Editing an antibody against a Thoeris anti-defense 2-like domain

An arginine in one of the target's loops, with a phenylalanine beside it, is the most distinctive residue of this site. The target is a Thoeris anti-defense 2-like domain-containing protein from Leptotrichiaceae, possibly just one domain of it, and the binder is an antibody Fv. All structures and binding outcomes here are computed, and none is measured.

Target: MTFSEAFTIIREDGAKAMRLPKWNNDVRVKVQNLDGTLCNTHPYLYVESRFGRVPWIPNYVELFAKEWEIV

Starting design: VH: EVQLVESGGGVVQPGGSLRLSCVASGFSVRNSVMNWVRQAPGKGLEWVAFVAVDPDEKYYAESVRGRFTISRDDSKNTVFLQMDSLRPEDTAIYYCAKEIDPEETRFTGYAFAHWGQGTLVTVSS VL: QSALTQPASVSGSPGQSITISCTGTSSNDIDDVAVSWYRQHPGEAPKAIIFDDSRRPSGISNRFSGSKFGNTASLTISGLQAEDEADYYCAAELSIDRRLFGGGTKVTVL

Structure prediction before any mutation:
Amino acid sequence: MTFSEAFTIIREDGAKAMRLPKWNNDVRVKVQNLDGTLCNTHPYLYVESRFGRVPWIPNYVELFAKEWEIV
Amino acid sequence: EVQLVESGGGVVQPGGSLRLSCVASGFSVRNSVMNWVRQAPGKGLEWVAFVAVDPDEKYYAESVRGRFTISRDDSKNTVFLQMDSLRPEDTAIYYCAKEIDPEETRFTGYAFAHWGQGTLVTVSS
Amino acid sequence: QSALTQPASVSGSPGQSITISCTGTSSNDIDDVAVSWYRQHPGEAPKAIIFDDSRRPSGISNRFSGSKFGNTASLTISGLQAEDEADYYCAAELSIDRRLFGGGTKVTVL
């Protein structure tokens, strides 16, 4: 599915994540919603992996990919 | 400049224990996936363990699971390998290695980007 | 424990190209995983020369190239030079706790 389709799904369901098939198996993108802390004052996308949880900074190849999967 | 310096190797009897240290400079171990890789004399490379950015997320090769413990001290920028119940087949040079950063890989594949000089562990009776 | 399969040795003359293979086993298939390559000169630590099957880290000569077809990865060294004489290892992560190296290949420059 496209980025737009995948993002709509995970934005509406916080139990779900999205990923590209080529990524290492531990890698997924999730939505961080507001949680009342000073760190999370606006929603954002983050990547979860062996490198922890970091804000996701996509490139254009990723944004225009059609192989997005819901996990 | 990225540098990794291992220490704590030595000669120990079977069943003994050693603690290896790896002091890093030029980057923060807090933000890195850190590995131990060993090489027996005249043999090839064998992955031993890594600790993820989450310090409680640790993974071990089957050959060392239950005997070795990887850990780190972020305030000292240091990675440790506690080796217990040592066996003669654990005799090797132990390297500390920094995993390649995800900005470079875009989360596809991995590599050991930086290595220390190694520290020799000899387990002999 | 199984290693990825590499030839024990490969040799070539200066200026030639050589290729080192790295093959998974039936239980250790590397078709769907990225392969990295390391060079080790005697008495030194290994150095990464290829990751993600074919990409070079910064500072690695374009004489080194990597590829993968099916269950076999290949490292090619073109324009062989005396300093290329070393041991070479492939590596792959089959699962988060199964990181395997190949058995190593000794490259000799004739």

Residues are numbered sequentially along each chain, without an antibody numbering scheme. Binder residues are marked VH or VL, and all others belong to the target.

The arginine, R50, starts out in salt bridges with VH E99 and VL E93. VH V33, A52, V53 and P102 gather around it and F51. Further along CDR-H3, VH residues 106 to 109 meet the loop from K22 to V27 and reach V47 and E62. The starting design is the current lead until a trial improves on it.

Trial 1. VH takes two edits, E to Y at position 99 and T to Y at position 108, both in CDR-H3. The glutamate pairs with R50, and the threonine rests against K22. The modelled interaction gets stronger, and both edits enter the current lead. VH Y99 hydrogen-bonds to R50 and lies against it and F51, while VH Y108 both contacts and hydrogen-bonds to W23 and E62. Tyrosine offers a broad ring and a polar tip, which plausibly suits these mixed aromatic and charged patches, though neither edit can be credited alone.

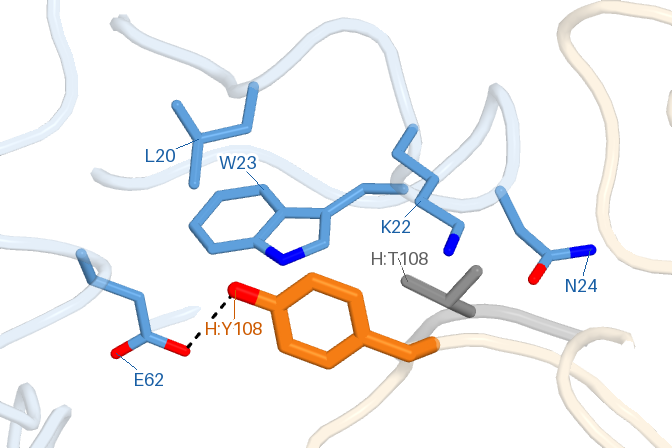
T to Y at VH position 108 near target L20, K22, W23, N24 and E62, with the old side chain gray, the new one orange and the target's residues blue. Here and below, any dashes link polar atoms that lie close in one sampled model; the description keeps to bonds found in a majority of the models.

Trial 2. In CDR-L3 of VL, the edits are E to F at position 93 and S to R at position 95. The glutamate bridges to R50, despite sitting near the like-charged D26, and the serine only grazes N25. Computed binding drops sharply, so the current lead stays. The variant has no reliable placement from which to read contacts. Removing an acid and adding a base near R50 may make the electrostatics unfavorable.

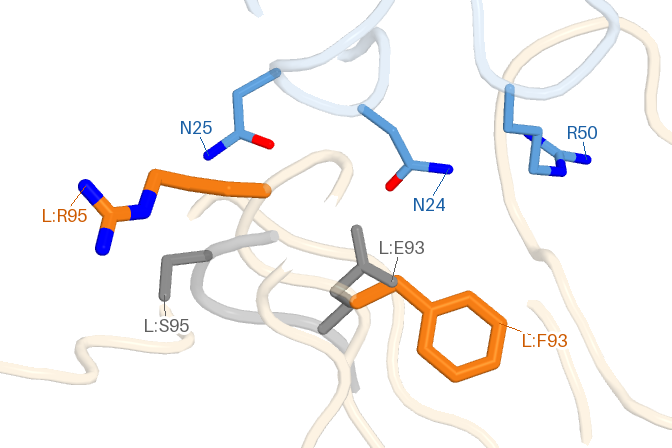
E to F at VL position 93 and S to R at VL position 95, with target N24, N25 and R50.

Trial 3. This trial pairs F to L at VH position 107 with E to P at VL position 93. The phenylalanine nestles among V27, V47, S49 and F51, and the glutamate is R50's charge partner. The predicted effect is strongly negative, and neither edit is kept. With the binding geometry uncertain, any explanation is tentative: leucine may underfill the largely hydrophobic patch, while proline removes the charge and restricts the loop's backbone.

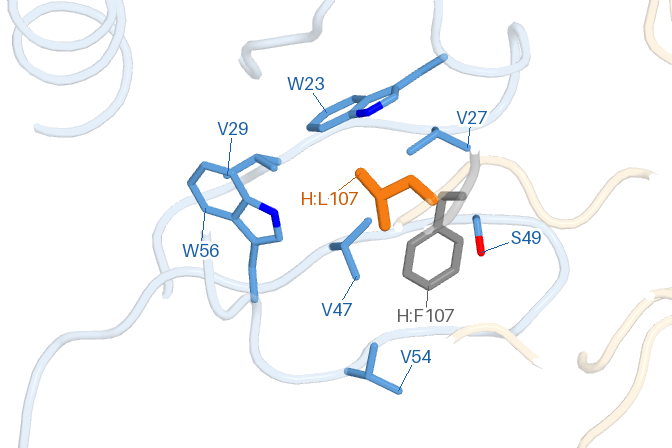
F to L at VH position 107, laid onto the earlier design's pose, with target W23, V27, V29, V47, S49, V54 and W56.

Trial 4. Here the edits are F to Q at position 50, in CDR-H2 of VH, and L to Y at VL position 94. The phenylalanine leans on R50, and the leucine brushes N25. Computed binding is essentially unchanged, and the current lead is retained. VH Q50 keeps only a faint contact with R50, while VL Y94 makes a hydrogen bond to N25 that involves the backbone. Both positions may be tolerant, or a loss and a gain may cancel.

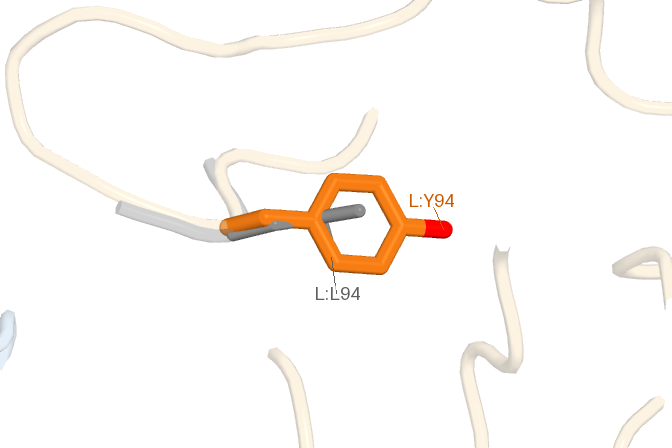
L to Y at VL position 94, with no target residue close enough to be drawn.

Trial 5. Y to F at VH position 110 comes with E to Q at VL position 93. The tyrosine touches N24, D26, R50 and F51 and hydrogen-bonds to D26, and the glutamate pairs with R50. The variant is expected to be a much weaker binder and is set aside. It cannot be positioned on the target with confidence. Both edits nearly preserve shape, which points toward the missing charge or the missing hydroxyl without separating them.

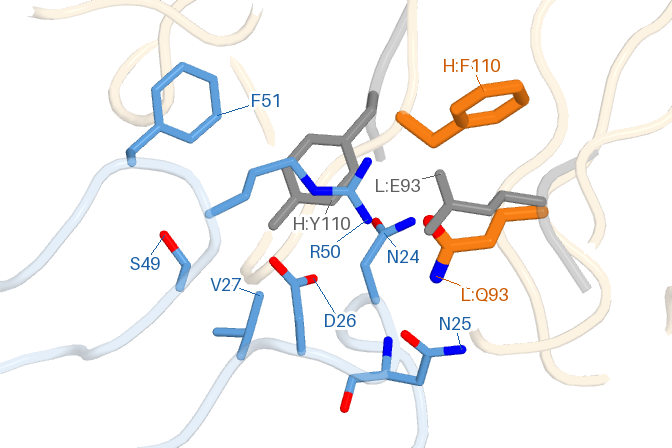
Y to F at VH position 110 and E to Q at VL position 93, laid onto the earlier design's pose, with target N24, N25, D26, V27, S49, R50 and F51.

Trial 6. The edits are Y to H at VH position 108 and R to E at position 99, in CDR-L3 of VL. The tyrosine engages W23 and E62, while the arginine has no lasting contact with the target. Computed binding goes up, and this pair joins the current lead. VH H108 keeps the contact and hydrogen bond with W23 but loses E62, and VL E99 makes no consistent contact. These contacts do not explain the gain. Since VL R99 lies near R50 in the starting design, reversing its charge may help at a distance.

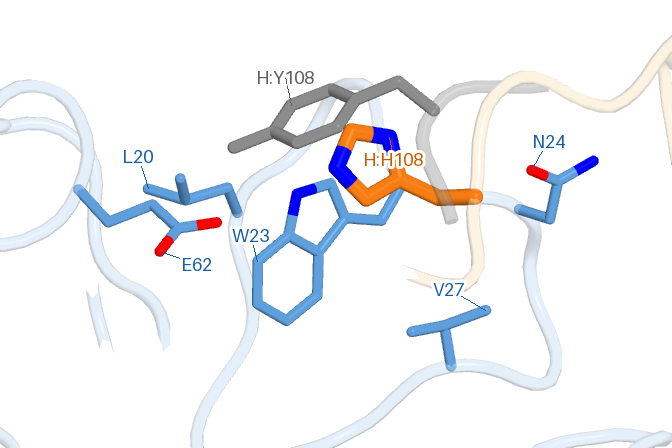
Y to H at VH position 108, with target L20, W23, N24, V27 and E62.

Trial 7. Y to K at VH position 110 is combined with S to N at VL position 95. The tyrosine now lies against N24, R50 and F51, and the serine skims N25. The modelled interaction gets weaker, leaving the current lead in place. VL N95 is just as marginal a contact, but VH K110 gives up N24 and F51 and brings a positive charge beside R50, so repulsion is a likely contributor. Salt bridges from VL D52 and D53 to K22 also disappear.

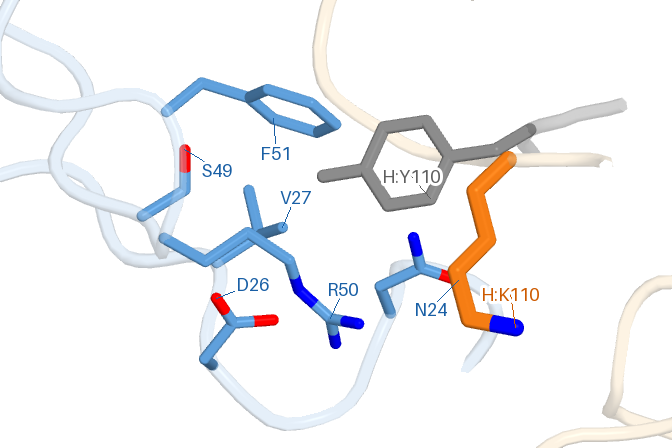
Y to K at VH position 110, with target N24, D26, V27, S49, R50 and F51.

Trial 8. VH receives V to W at position 53, in CDR-H2, and H to Y at position 108. The valine touches F51 and shares a backbone hydrogen bond with R50, and the histidine engages W23. The predicted effect is negative, so both edits are dropped. VH W53 keeps the backbone bond and spreads over R50, F51 and G52. VH Y108 contacts W23 and hydrogen-bonds to N24, W56 and E62, while VH G109 loses its bond to N24. The added contacts leave the decline unexplained, although the bulky tryptophan could disturb the fit.

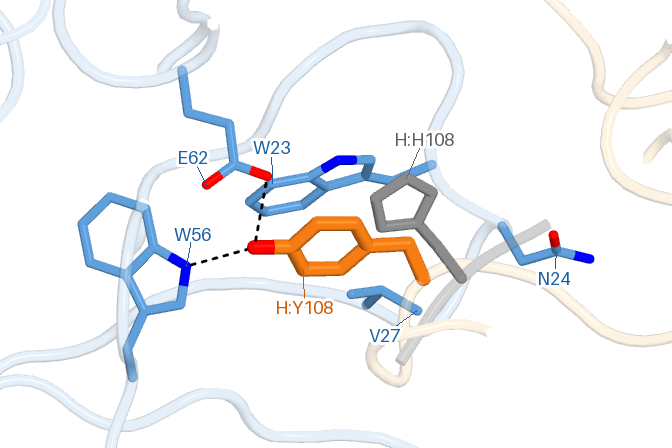
H to Y at VH position 108, with target W23, N24, V27, W56 and E62.

Trial 9. H to Y at VH position 108 is tried with D to K at position 32, in CDR-L1 of VL. The histidine hydrogen-bonds to W23, and the aspartate lies just within reach of P21 and K22. Computed binding goes down, and the current lead holds. VH Y108 rests against L20 and W23 without a hydrogen bond, and VH F107 shifts from F51 and V54 toward W23 and V27. VL K32 remains peripheral, but a lysine near K22 may be electrostatically costly.

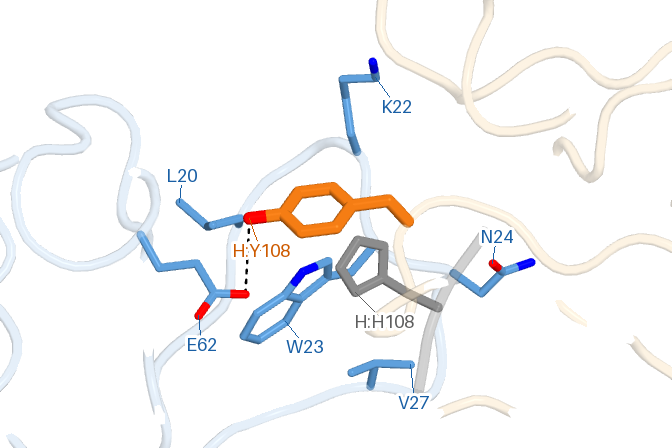
H to Y at VH position 108, with target L20, K22, W23, N24, V27 and E62.

Trial 10. The edits are F to Y at VH position 107 and D to N at position 53, in CDR-L2 of VL. The phenylalanine sits against V47, F51 and V54, and the aspartate forms a salt bridge with K22. This variant is expected to be a weaker binder and is not carried forward. VH Y107 contacts W23, V27, V47 and S49 and gains a backbone bond with N24. VL N53 lets go of K22, as does VL D52. The cost may lie in those lost charge pairs or in placing a hydroxyl among nonpolar residues.

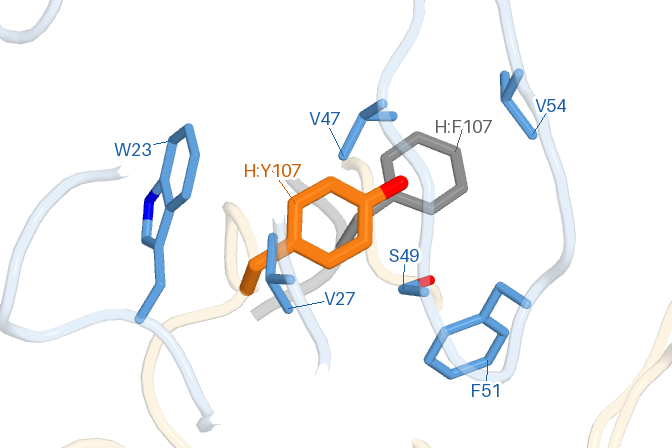
F to Y at VH position 107, with target W23, V27, V47, S49, F51 and V54.

Trial 11. In VH, F to D at position 50 accompanies P to H at position 102. The phenylalanine contacts R50, and the proline contacts F51. The modelled interaction gets far weaker, and the current lead stands. VH D50 forms a salt bridge with R50 and VH H102 reaches F51 and V54, but VH Y99 no longer lies against R50 or F51. The new charge pair may not repay the lost packing, and removing proline may loosen CDR-H3.

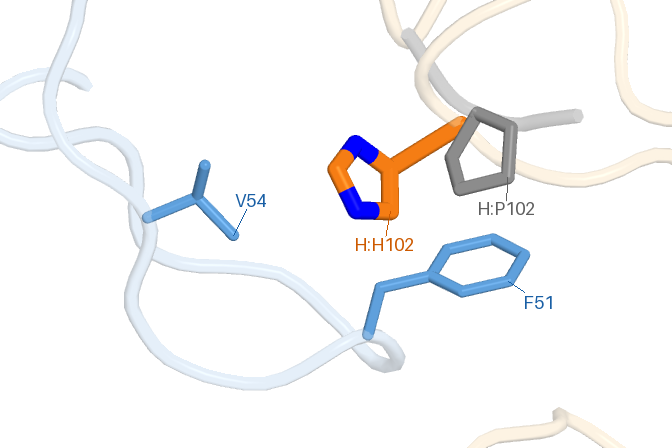
P to H at VH position 102, with target F51 and V54.

Trial 12. VL takes E to P at position 93 and L to Y at position 94. The glutamate now hydrogen-bonds to N24 as well as pairing with R50, and the leucine hardly reaches N25. Computed binding goes down, so neither edit stays. VL P93 only grazes N24, and VL Y94 only grazes N25. Because the same tyrosine appears in the neutral trial 4, replacing the glutamate is the likelier cause.

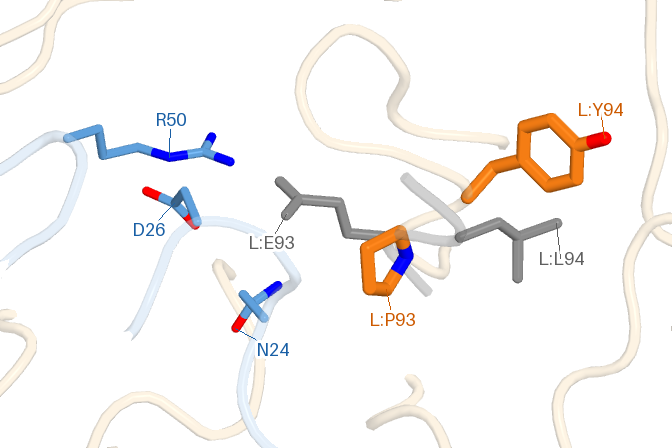
E to P at VL position 93 and L to Y at VL position 94, with target N24, D26 and R50.

Trial 13. H to L at VH position 108 is paired with E to W at VL position 93. The histidine hydrogen-bonds to W23, and the glutamate engages N24 and R50. The predicted effect is negative, and the current lead is unchanged. VH L108 still touches W23 and has a backbone-mediated bond to N24, while VL W93 lies against R50. Both side chains trade polar interactions for packing, which appears to be a poor exchange here.

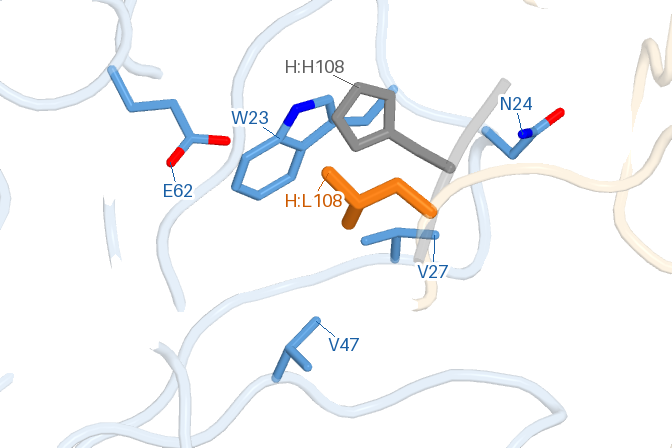
H to L at VH position 108, with target W23, N24, V27, V47 and E62.

Trial 14. VH receives H to Y at position 108 and Y to L at position 110. The histidine engages W23, and the tyrosine contacts N24, R50 and F51. The variant is expected to be a stronger binder and becomes the current lead. VH Y108 lies against K22 and W23 and hydrogen-bonds to W23 and E62. VH L110 keeps N24 and F51, and VH F107 gains backbone bonds with N24, although both VL salt bridges to K22 are lost. The same edit at position 108 accompanies predicted losses in trials 8 and 9, so its partner evidently matters. The smaller leucine may let the loop settle against N24.

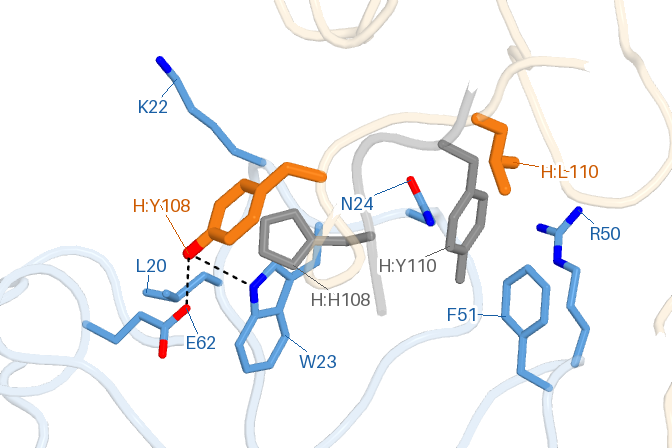
H to Y at VH position 108 and Y to L at VH position 110, with target L20, K22, W23, N24, R50, F51 and E62.

Trial 15. The edits, both in VH, are F to V at position 107 and Y to L at position 108. The phenylalanine touches V27, V47 and F51 and bonds to N24 through its backbone, and the tyrosine engages K22, W23 and E62. The modelled interaction gets weaker, and the edits are discarded. VH V107 keeps F51 and one bond to N24, while VH L108 keeps only its contact with W23. The smaller side chains probably leave the patch underfilled, and leucine cannot replace the hydroxyl's hydrogen bonds.

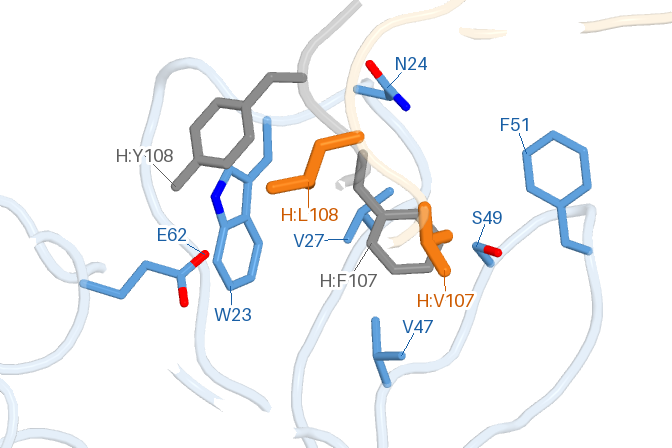
F to V at VH position 107 and Y to L at VH position 108, with target W23, N24, V27, V47, S49, F51 and E62.

The best design overall is the one from trial 14. It differs from the start by VH Y99, Y108 and L110 and VL E99. Its interface is modelled with confidence, and it is expected to be a much stronger binder than the starting design.

Final design: VH: EVQLVESGGGVVQPGGSLRLSCVASGFSVRNSVMNWVRQAPGKGLEWVAFVAVDPDEKYYAESVRGRFTISRDDSKNTVFLQMDSLRPEDTAIYYCAKYIDPEETRFYGLAFAHWGQGTLVTVSS VL: QSALTQPASVSGSPGQSITISCTGTSSNDIDDVAVSWYRQHPGEAPKAIIFDDSRRPSGISNRFSGSKFGNTASLTISGLQAEDEADYYCAAELSIDRELFGGGTKVTVL

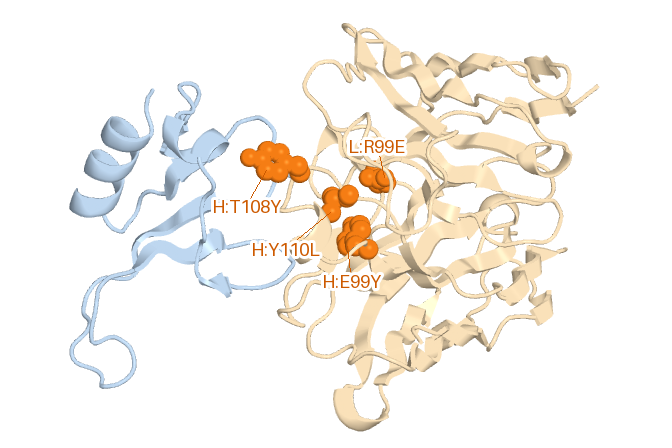
The whole final complex, with the target pale blue, the binder pale orange and the side chains that differ from the start as orange spheres.

What does this target want from a binder? Since every trial changes two residues, the preferences are inferred. Around R50 and F51, the predictions favor an acid at VL position 93, a tyrosine at VH position 99 and compact nonpolar neighbors such as VH V33, A52, V53, P102 and L110. Every variant that replaces VL E93 is predicted to bind more weakly, even one that uses the similarly shaped glutamine.

On the other side of the site, the predictions favor phenylalanine at VH position 107, against V27, V47 and F51, and a hydrogen-bonding ring, tyrosine or histidine, at VH position 108 beside W23. The final model also retains the salt bridge from VH R106 to E62 and the backbone bonds from VH F107 and G109 to N24. The predictions discourage new positive charge near R50 or K22, smaller aliphatic residues at VH positions 107 and 108, and bulkier replacements for VH V53 or P102. An added contact or salt bridge is not enough to raise computed binding if the surrounding fit suffers.